An antibody Fv against NusA, one substitution step at a time

The target is the probable transcription termination protein NusA from the TACK group of archaea; the sequence used may represent a single domain. The structures and binding outcomes described here are predictions, with no affinity measurements behind them.

Target sequence: MPSIRLTAEEMRYITLFESLTGAVTRDCIIDNKLNRLIFIVKPGDMGLAIGKRGSNVRRLQKMLGKTIEVVEYAEEPEEFIKNSLSPARVRAVKISKSPNGRKIAYVTIEPQDKGLAIGREGKNIARARMIAKRYFDIDHIVVV

Starting design: VH: QVQLQESGPGLVKPSQTLSLTCSFSGFSFDKLYYWVGWIRQPSGKGLEWLAYIDPYGDTAYNPSLKSRLTISKDTSKNQVSLKITSVTAADTAVYFCARINSSDFDYWGQGTLVTVSS VL: DIQMTQSTSSLSASVGDRVTITCRASQRIDNRLAWYQQKPGKAVKLLIYYAYKLQSGVPSRFSGSGSGTDYTLTISSLQQEDFATYFCQQSYNLPLTFGQGTKLEIK

The predicted pose of the binder on its target:
């Protein structure tokens, strides 16, 4: 896994998130375009991160004035991309390298979940693309 | 302002093909995440989903109509069309088109009544 | 196919009442549930998506709850403009299916 270098701002958000939720948190992606924070949490800590009926996420949204999203960390790129498209039901992820050296992830989604994978205004697929680029230098995600 | 409007023949004879057009404004298929679908409602009855089409031309159909449906789009005109072949009295309904955002029909047309009558 | 059942077809209430409308799916649908409002002569309106999320422009007196197979729409203080027919719809599996509707009438 590539080493992720955190800024002071990202570290402050991670510290706040961990103190309020108890979830071990590896990363915070700041998406200013959509006014959201995307927290990457240790496998198994999703329940702590979200809280009962989403209570922790709602509390943080109130405190920070930002949309709060949580994605479960995975070491393997295929699983991490699958997690980053949650709650859509992903059938498969295939990562290929084009002749020009660019990496492309081909994601097969249950047909009835294609809209959910894209998300309202395309925000869910955009989240997956940010994670894929940040962690694995994957240039494109194609939904098939 | 997002708007959708259905147009259709009003009256269709049994065994003929029903053709409907949805014209929309305030969005387009250029964004790649808005889809368009068709829903119908027989008088005094519930809603029945018929089909949808995405910006790439991929479609889904309600299997209960057994391939009588064809949905298509004209991206440059912001239009989506639905054809229903071999109509019967059971196809008499108000027909709605609606925009899909993620998985939900977030904006609907007012509907157009189609009556199938001999 | 996933059958959506609204056990109450008609409900009478007064302005100011708290109203609940229920919807049951024939299997678990993982919160892939939307609520719609239909009035005669008007376009159908999305109220709630993903079981509990409020659509933009919808008054905060509307809320959704539930999980698994059982979902509810609540209107906390009924207003004159809320008299309408309400439908639930699942998006978990194709075909997309709707409940048969609950008509909310003035008492």
């Amino acid at each position: 896994m590539p080493s992720i270098r955190l800024t002071a701002e990202e570290m402050r958000y991670i510290t706040l998130f961990e103190s309020l939720t108890g979830a071990v948190t590896r990363d915070c992606i700041i998406d200013n375009k959509l006014n959201r924070l995307i927290f990457i949490v240790k496998p198994g800590d999703m329940g702590l991160a979200i809280g009962k009926r989403g209570s922790n996420v709602r509390r943080l949204q109130k405190m920070l004035g930002k949309t709060i999203e949580v994605v479960e960390y995975a070491e393997e790129p295929e699983e991490f991309i699958k997690n980053s498209l949650s709650p859509a039901r992903v059938r498969a992820v295939k990562i290929s390298k084009s002749p020009n050296g660019r990496k492309i992830a081909y994601v097969t989604i249950e047909p009835q979940d294609k809209g959910l994978a894209i998300g309202r205004e395309g925000k869910n697929i955009a989240r997956a693309r940010m994670i894929a680029k940040r962690y694995f230098d994957i240039d494109h995600i194609v939904v098939v | 302002q997002v708007q959708l409007q259905e147009s259709g023949p009003g009256l269709v004879k049994p065994s003929q093909t029903l053709s409907l057009t949805c014209s929309f404004s305030g969005f387009s298929f250029d964004k790649l995440y808005y889809w368009v679908g068709w829903i119908r409602q027989p008088s005094g009855k519930g809603l029945e989903w018929l089909a949808y089409i995405d910006p790439y031309g991929d479609t889904a159909y309600n299997p209960s109509l057994k391939s009588r449906l064809t949905i298509s789009k004209d991206t440059s005109k912001n239009q989506v069309s639905l054809k229903i072949t071999s109509v019967t009295a059971a196809d008499t309904a108000v027909y709605f088109c609606a925009r899909i955002n993620s998985s939900d029909f977030d904006y609907w047309g007012q509907g157009t009544l189609v009556t199938v009558s001999s | 196919d996933i059958q959506m059942t609204q056990s109450t077809s008609s409900l009478s209430a007064s302005v100011g009442d708290r109203v609940t409308i229920t919807c049951r799916a024939s299997q678990r649908i993982d919160n892939r549930l939307a609520w719609y409002q239909q009035k005669p002569g008007k376009a159908v309106k999305l109220l709630i998506y993903y079981a509990y999320k409020l659509q933009s422009g919808v008054p905060s007196r509307f809320s959704g709850s539930g999980s698994g197979t059982d979902y509810t729409l609540t209107i906390s203080s009924l207003q004159q403009e809320d008299f309408a027919t309400y439908f639930c719809q699942q998006s978990y599996n194709l075909p997309l299916t709707f409940g048969q509707g609950t008509k909310l009438e003035i008492k």

The prefixes H: and L: mark residues of the antibody's heavy and light chains, and residues without a prefix belong to the target. Numbering runs sequentially along each chain and follows no antibody convention.

The starting design sits across a helical stretch of the target, the loop that follows it, and a second loop bearing Pro87 and Arg89. In CDR-H1, H:Tyr33 lies against Ile118, Glu121 and Gly122, H:Tyr34 hydrogen-bonds to Glu121, and H:Trp35 rests on Lys114. In CDR-H3, H:Ser102 hydrogen-bonds to the backbone of Gly115. Both chains gather around Arg120, which meets H:Asn101, H:Asp104, L:Tyr49 and L:Gln55. The light chain also reaches Pro87 and Arg89 through L:Arg32, L:Tyr50 and L:Tyr92, and Gln112 through L:Asn93 and L:Leu94.

Each step is made on, and compared with, the best design so far, called the reference. The starting design is the first reference.

Step 1. The substitution L:Leu94→Pro, in CDR-L3, leaves predicted binding essentially unchanged. Proline lies against Gln112 as leucine does, which suggests that either aliphatic side chain can supply this contact. The reference keeps its leucine.

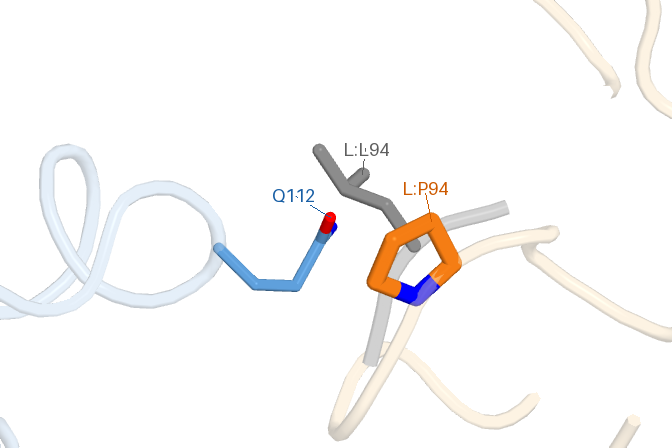
L:Leu94→Pro beside Gln112, with the old side chain in gray, the new one in orange and the target in blue. Dashes in these pictures mark polar contacts in a single prediction; a bond that most other predictions lack is treated as absent in the text.

Step 2. With H:Tyr34→Lys and H:Trp35→Gln together in CDR-H1, the design comes out about level in the prediction. Lysine gives up the hydrogen bond to Glu121 and finds no lasting partner, while glutamine leaves Lys114 and only grazes Pro111. Their neighbours adjust: H:Tyr33 shifts from Glu121 and Gly122 to Lys114 and Gly115, and H:Ser102 trades its bond to Gly115 for a backbone-to-backbone bond with Leu116. These new contacts may offset the losses. Neither substitution is kept.

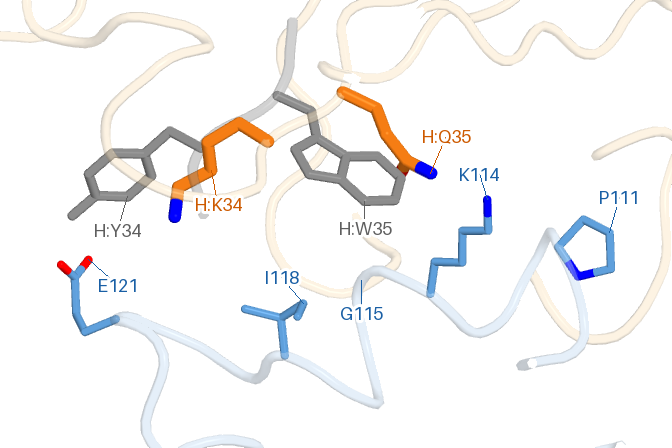
H:Tyr34→Lys and H:Trp35→Gln, shown with Pro111, Lys114, Gly115, Ile118 and Glu121.

Step 3. H:Tyr33→Ser, in CDR-H1, is predicted to impair binding severely. The tyrosine ring covers Ile118, Glu121 and Gly122, where the helix gives way to the loop, and serine is probably too small to span that surface. The variant cannot be placed on the target with confidence, so its contacts are unknown. The reference stands.

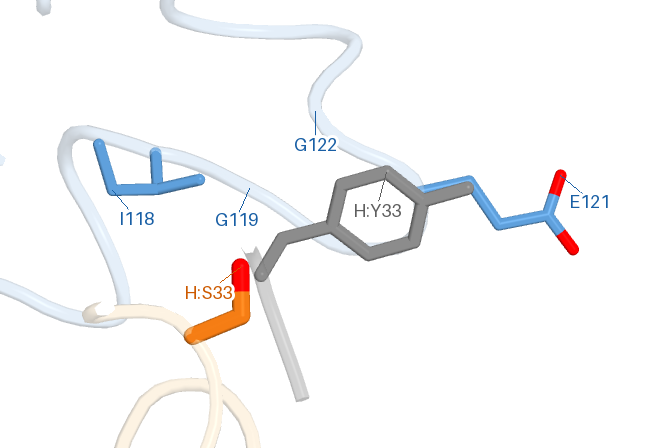
H:Tyr33→Ser, shown with Ile118, Gly119, Glu121 and Gly122.

Step 4. Combining H:Asn101→Phe in CDR-H3 with L:Tyr92→Asn in CDR-L3 makes the modelled interaction much weaker. In the reference, H:Asn101 lies against Arg120, and L:Tyr92 holds Arg89 through both packing and hydrogen bonds. No reliable arrangement emerges for the variant. Phenylalanine may crowd one arginine, or asparagine may leave the other uncovered, but the two effects cannot be separated. Both substitutions are dropped.

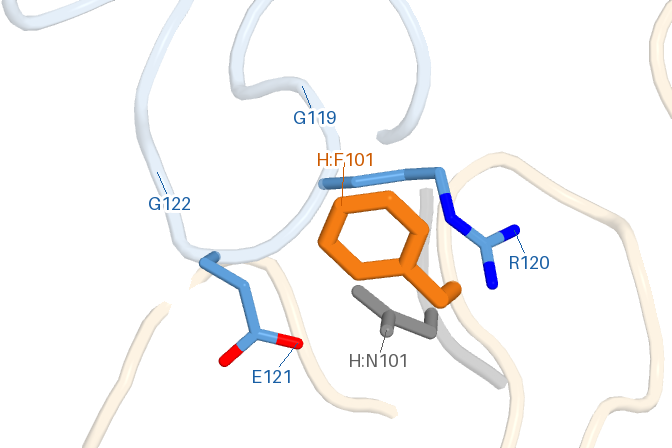
H:Asn101→Phe laid onto the earlier design's pose, with Gly119, Arg120, Glu121 and Gly122.

Step 5. The design carrying H:Tyr33→Met is expected to be a weaker binder. Methionine keeps the contact with Glu121 but loses Ile118 and Gly122, and the neighbouring H:Tyr34 loses its hydrogen bond to Glu121. A new bond from the backbone of L:Tyr92 to Gln112 does not make up the difference. Together with step 3, this suggests that the site favors a broad ring, which a flexible chain only partly replaces. Tyrosine stays.

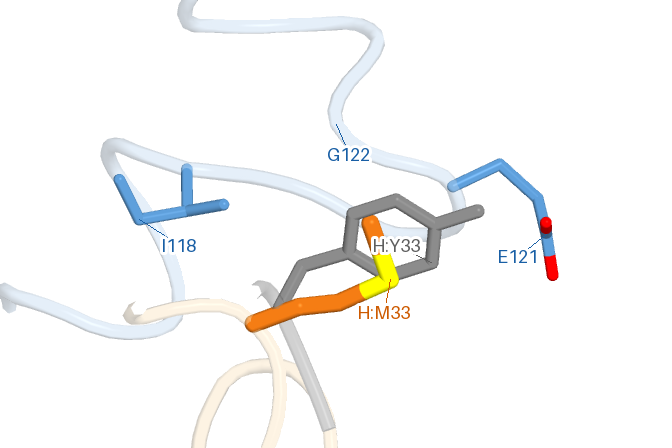
H:Tyr33→Met, shown with Ile118, Glu121 and Gly122.

Step 6. The framework substitution L:Tyr49→Leu comes out far behind in the prediction. Although it lies outside the CDRs, the tyrosine rests directly against Arg120. An aromatic face suits arginine's flat, charged group in a way that an aliphatic branch does not. That may explain the loss, though the variant's position on the target is too uncertain to show it. The reference is unchanged.

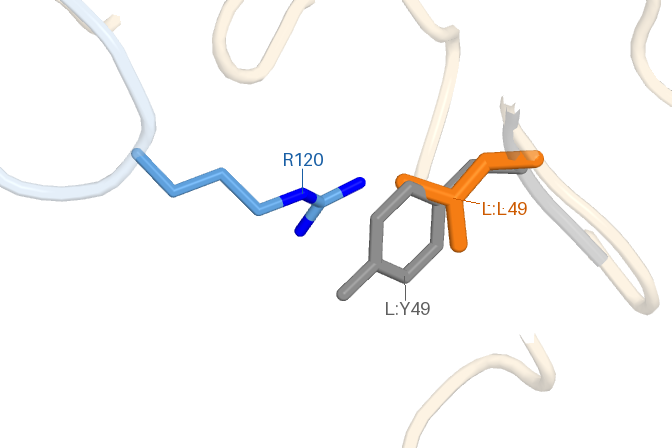
L:Tyr49→Leu beside Arg120.

Step 7. L:Arg32→Gln, in CDR-L1, is far inferior by the score. The arginine sits close to the like charge of Arg89, but it also forms a salt bridge with Asp113, hydrogen-bonds to the backbone of Pro87 and touches Leu116. Shorter, neutral glutamine would remove the repulsion and the salt bridge alike, and the variant yields no dependable complex. The arginine's favorable contacts appear to outweigh its cost, and it is retained.

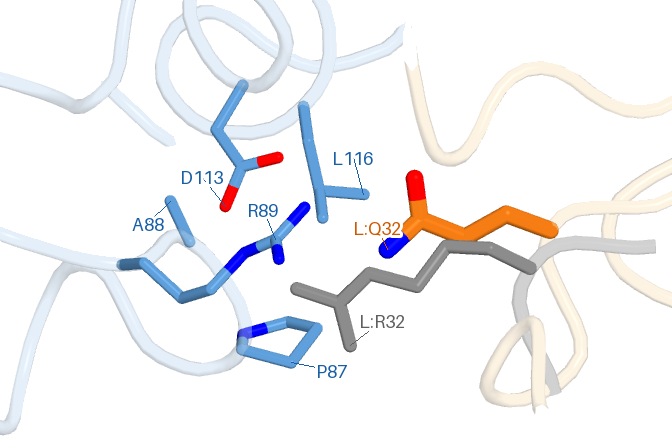
L:Arg32→Gln, shown with Pro87, Ala88, Arg89, Asp113 and Leu116.

Step 8. With H:Asp58→Pro in CDR-H2, the modelled interaction gets weaker. The aspartate only brushes Lys114 and the variant has no trustworthy placement, so the contacts explain little. The cause could be the loss of a negative charge near the lysine, or the constraint that proline places on the loop. The substitution is not kept.

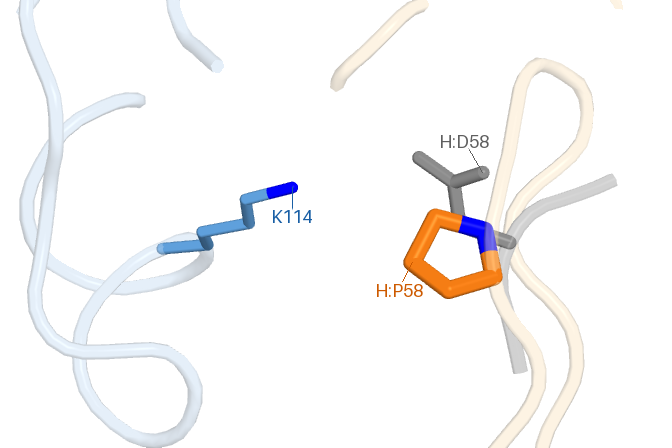
H:Asp58→Pro beside Lys114.

Step 9. The pair H:Ser103→Trp in CDR-H3 and L:Tyr50→Met in CDR-L2 is predicted to impair binding greatly. In the reference, the serine just reaches Gly115 and Leu116, while the tyrosine lies against Pro87. The variant settles into no convincing position. Tryptophan may be too large for the space beside the helix, and methionine may match proline less well than a ring does; either could be responsible. Neither is carried forward.

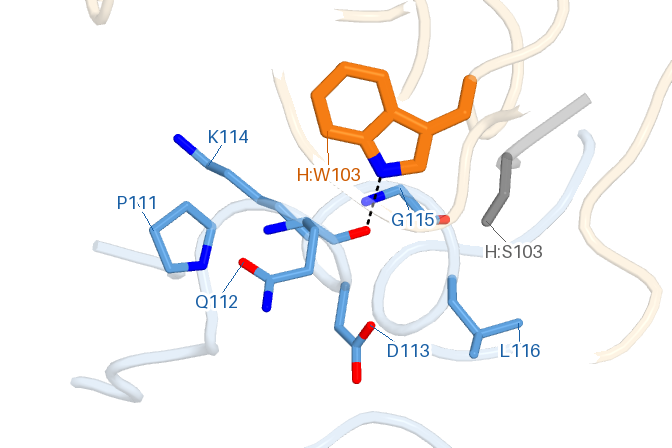
H:Ser103→Trp beside the target helix from Pro111 to Leu116.

Step 10. H:Asn101→Asp gives a design that is expected to be a much weaker binder. The asparagine lies against Arg120, so a negative charge might seem welcome, yet the variant cannot be confidently placed. Glu121 adjoins that arginine and H:Asp104 already pairs with it. Another carboxylate may therefore be repelled, and it would also lack the amide's ability to donate hydrogen bonds. Asparagine remains.

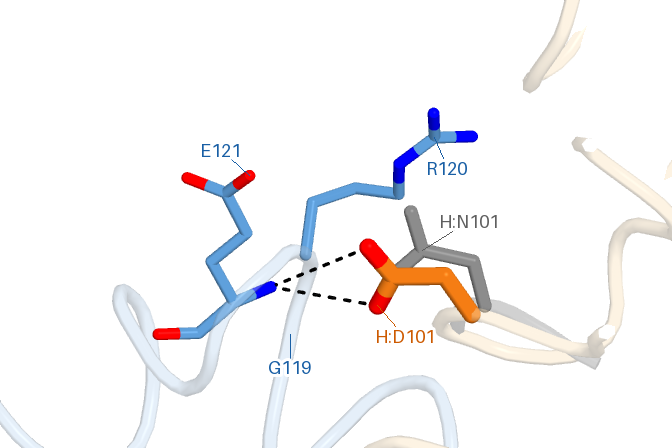
H:Asn101→Asp, shown with Gly119, Arg120 and Glu121.

Step 11. H:Ser103→Ile is predicted to improve binding. Where serine scarcely meets Gly115 and Leu116, isoleucine packs against both. Glycine leaves the helix surface open and leucine offers a nonpolar neighbour, so a compact hydrophobic side chain plausibly fills a gap. This design becomes the reference.

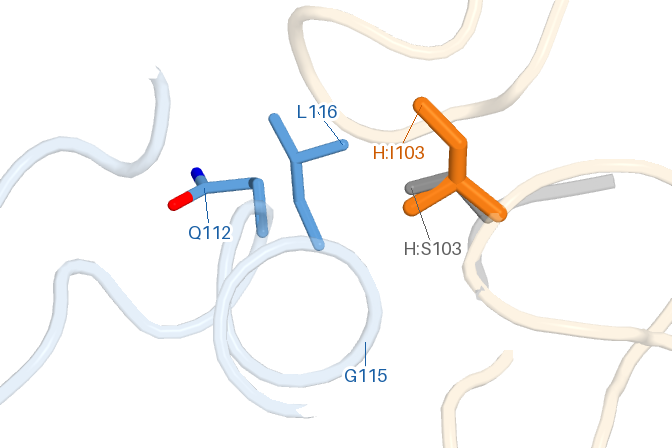
H:Ser103→Ile, shown with Gln112, Gly115 and Leu116.

Step 12. L:Leu94→Tyr comes out ahead in the prediction. Tyrosine keeps the contact with Gln112, and the adjacent L:Asn93 regains a hydrogen bond to that residue, present at the start but missing from the step 11 design. Since proline makes no difference here in step 1, the benefit may come from the broader, more polar ring steadying the loop against the helix. The new reference carries both H:Ile103 and L:Tyr94.

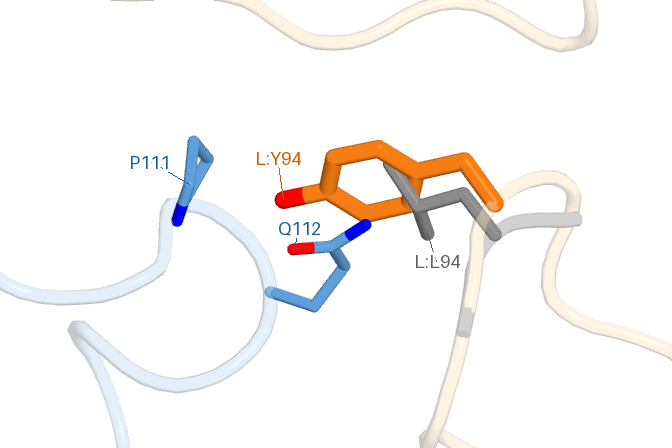
L:Leu94→Tyr beside Pro111 and Gln112.

Step 13. When H:Ile103→Phe and H:Asp104→Gln are made together in CDR-H3, the modelled interaction gets far weaker. The substitutions replace the isoleucine fitted against Gly115 and Leu116 and remove the charge paired with Arg120, and no reliable complex results. Crowding by a ring at position 103 would agree with step 9, but neither step tests that ring alone. The step 12 design remains the reference.

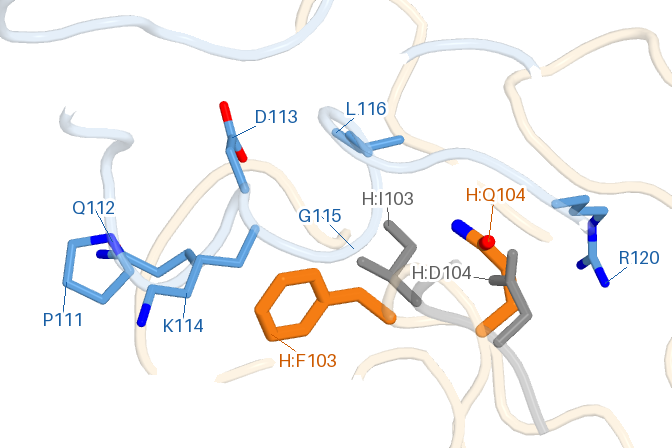
H:Ile103→Phe and H:Asp104→Gln, shown with Pro111 through Leu116 and Arg120.

Step 14. The CDR-H1 pair H:Leu32→Lys and H:Trp35→Phe is superior by the score. In the reference, the leucine rests on Ile118 and the tryptophan on Lys114 and Gly115. Afterwards the lysine only skims Ile118, while phenylalanine lies against Gly115 and Ile118. The smaller ring may fit this part of the helix better, though the gain belongs to the pair. The salt bridge between H:Asp104 and Arg120 disappears, so it seems dispensable in this setting. Both substitutions enter the reference.

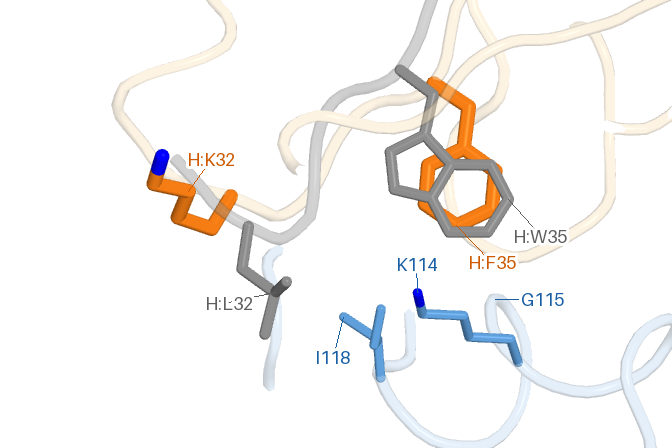
H:Leu32→Lys and H:Trp35→Phe, shown with Lys114, Gly115 and Ile118.

Step 15. With H:Ile103→Met, the design is expected to be a far weaker binder. Methionine still touches Leu116 but loses Gly115, and H:Ser102 loses its hydrogen bond to the Gly115 backbone. The salt bridge from H:Asp104 to Arg120 returns without rescuing the result. Hydrophobic character alone thus seems insufficient, and isoleucine's branched shape may be what seats the loop on the helix. Isoleucine is retained.

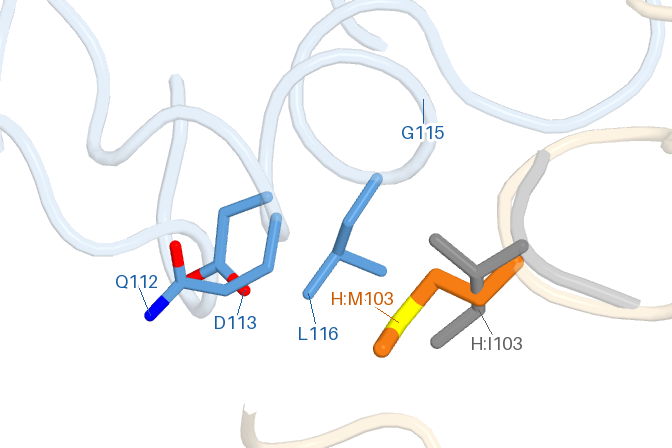
H:Ile103→Met, shown with Gln112, Asp113, Gly115 and Leu116.

Step 16. H:Lys32→Thr falls behind in the prediction. Both side chains make only marginal contact with Ile118, so the contacts do not account for the difference. The reference keeps its lysine.

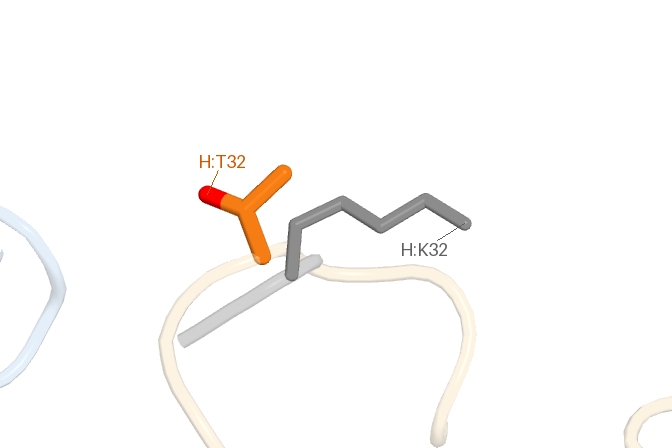
H:Lys32→Thr, with no target residue close enough to be drawn.

The best design overall is that of step 14, which carries H:Leu32→Lys, H:Trp35→Phe, H:Ser103→Ile and L:Leu94→Tyr. It is expected to be a much stronger binder than the starting design, and its interface is modelled with confidence.

Final design: VH: QVQLQESGPGLVKPSQTLSLTCSFSGFSFDKKYYFVGWIRQPSGKGLEWLAYIDPYGDTAYNPSLKSRLTISKDTSKNQVSLKITSVTAADTAVYFCARINSIDFDYWGQGTLVTVSS VL: DIQMTQSTSSLSASVGDRVTITCRASQRIDNRLAWYQQKPGKAVKLLIYYAYKLQSGVPSRFSGSGSGTDYTLTISSLQQEDFATYFCQQSYNYPLTFGQGTKLEIK

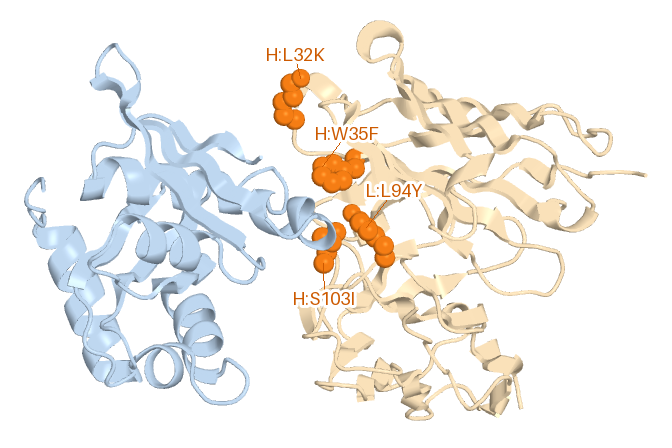
The whole final complex, with the target in pale blue, the binder in pale orange and the side chains that differ from the start as orange spheres.

Along the target helix, the predictions favor nonpolar side chains of closely matched shape. The clearest case is isoleucine at H:103, against Gly115 and Leu116, with H:Ser102 bonded to the Gly115 backbone beside it. Phenylalanine at H:35 covers Gly115 and Ile118 and is favored in company with lysine at H:32. Tyrosine is preferred at L:94, where in the final model it lies against Pro111 and Gln112 and hydrogen-bonds to the Pro111 backbone. Opposite charges meet those of the helix: L:Arg32 pairs with Asp113, and H:Asp54 and H:Asp58 with Lys114.

At the target loops, the predictions favor aromatic rings and neutral hydrogen-bonding groups. H:Tyr33 covers Glu121 and Gly122, L:Tyr49 flanks Arg120, and H:Asn101 touches Arg120 while bonding to Glu121 in the final model. L:Tyr50 on Pro87 and L:Tyr92 on Arg89 fit the same pattern, although neither is tested alone.

The predictions disfavor removing the ring at H:33 or L:49, replacing L:Arg32 with glutamine, and placing aspartate at H:101, proline at H:58, threonine at H:32 or methionine at H:103. Large aromatic side chains at H:101 and H:103 are also suspect, on the weaker evidence of paired substitutions.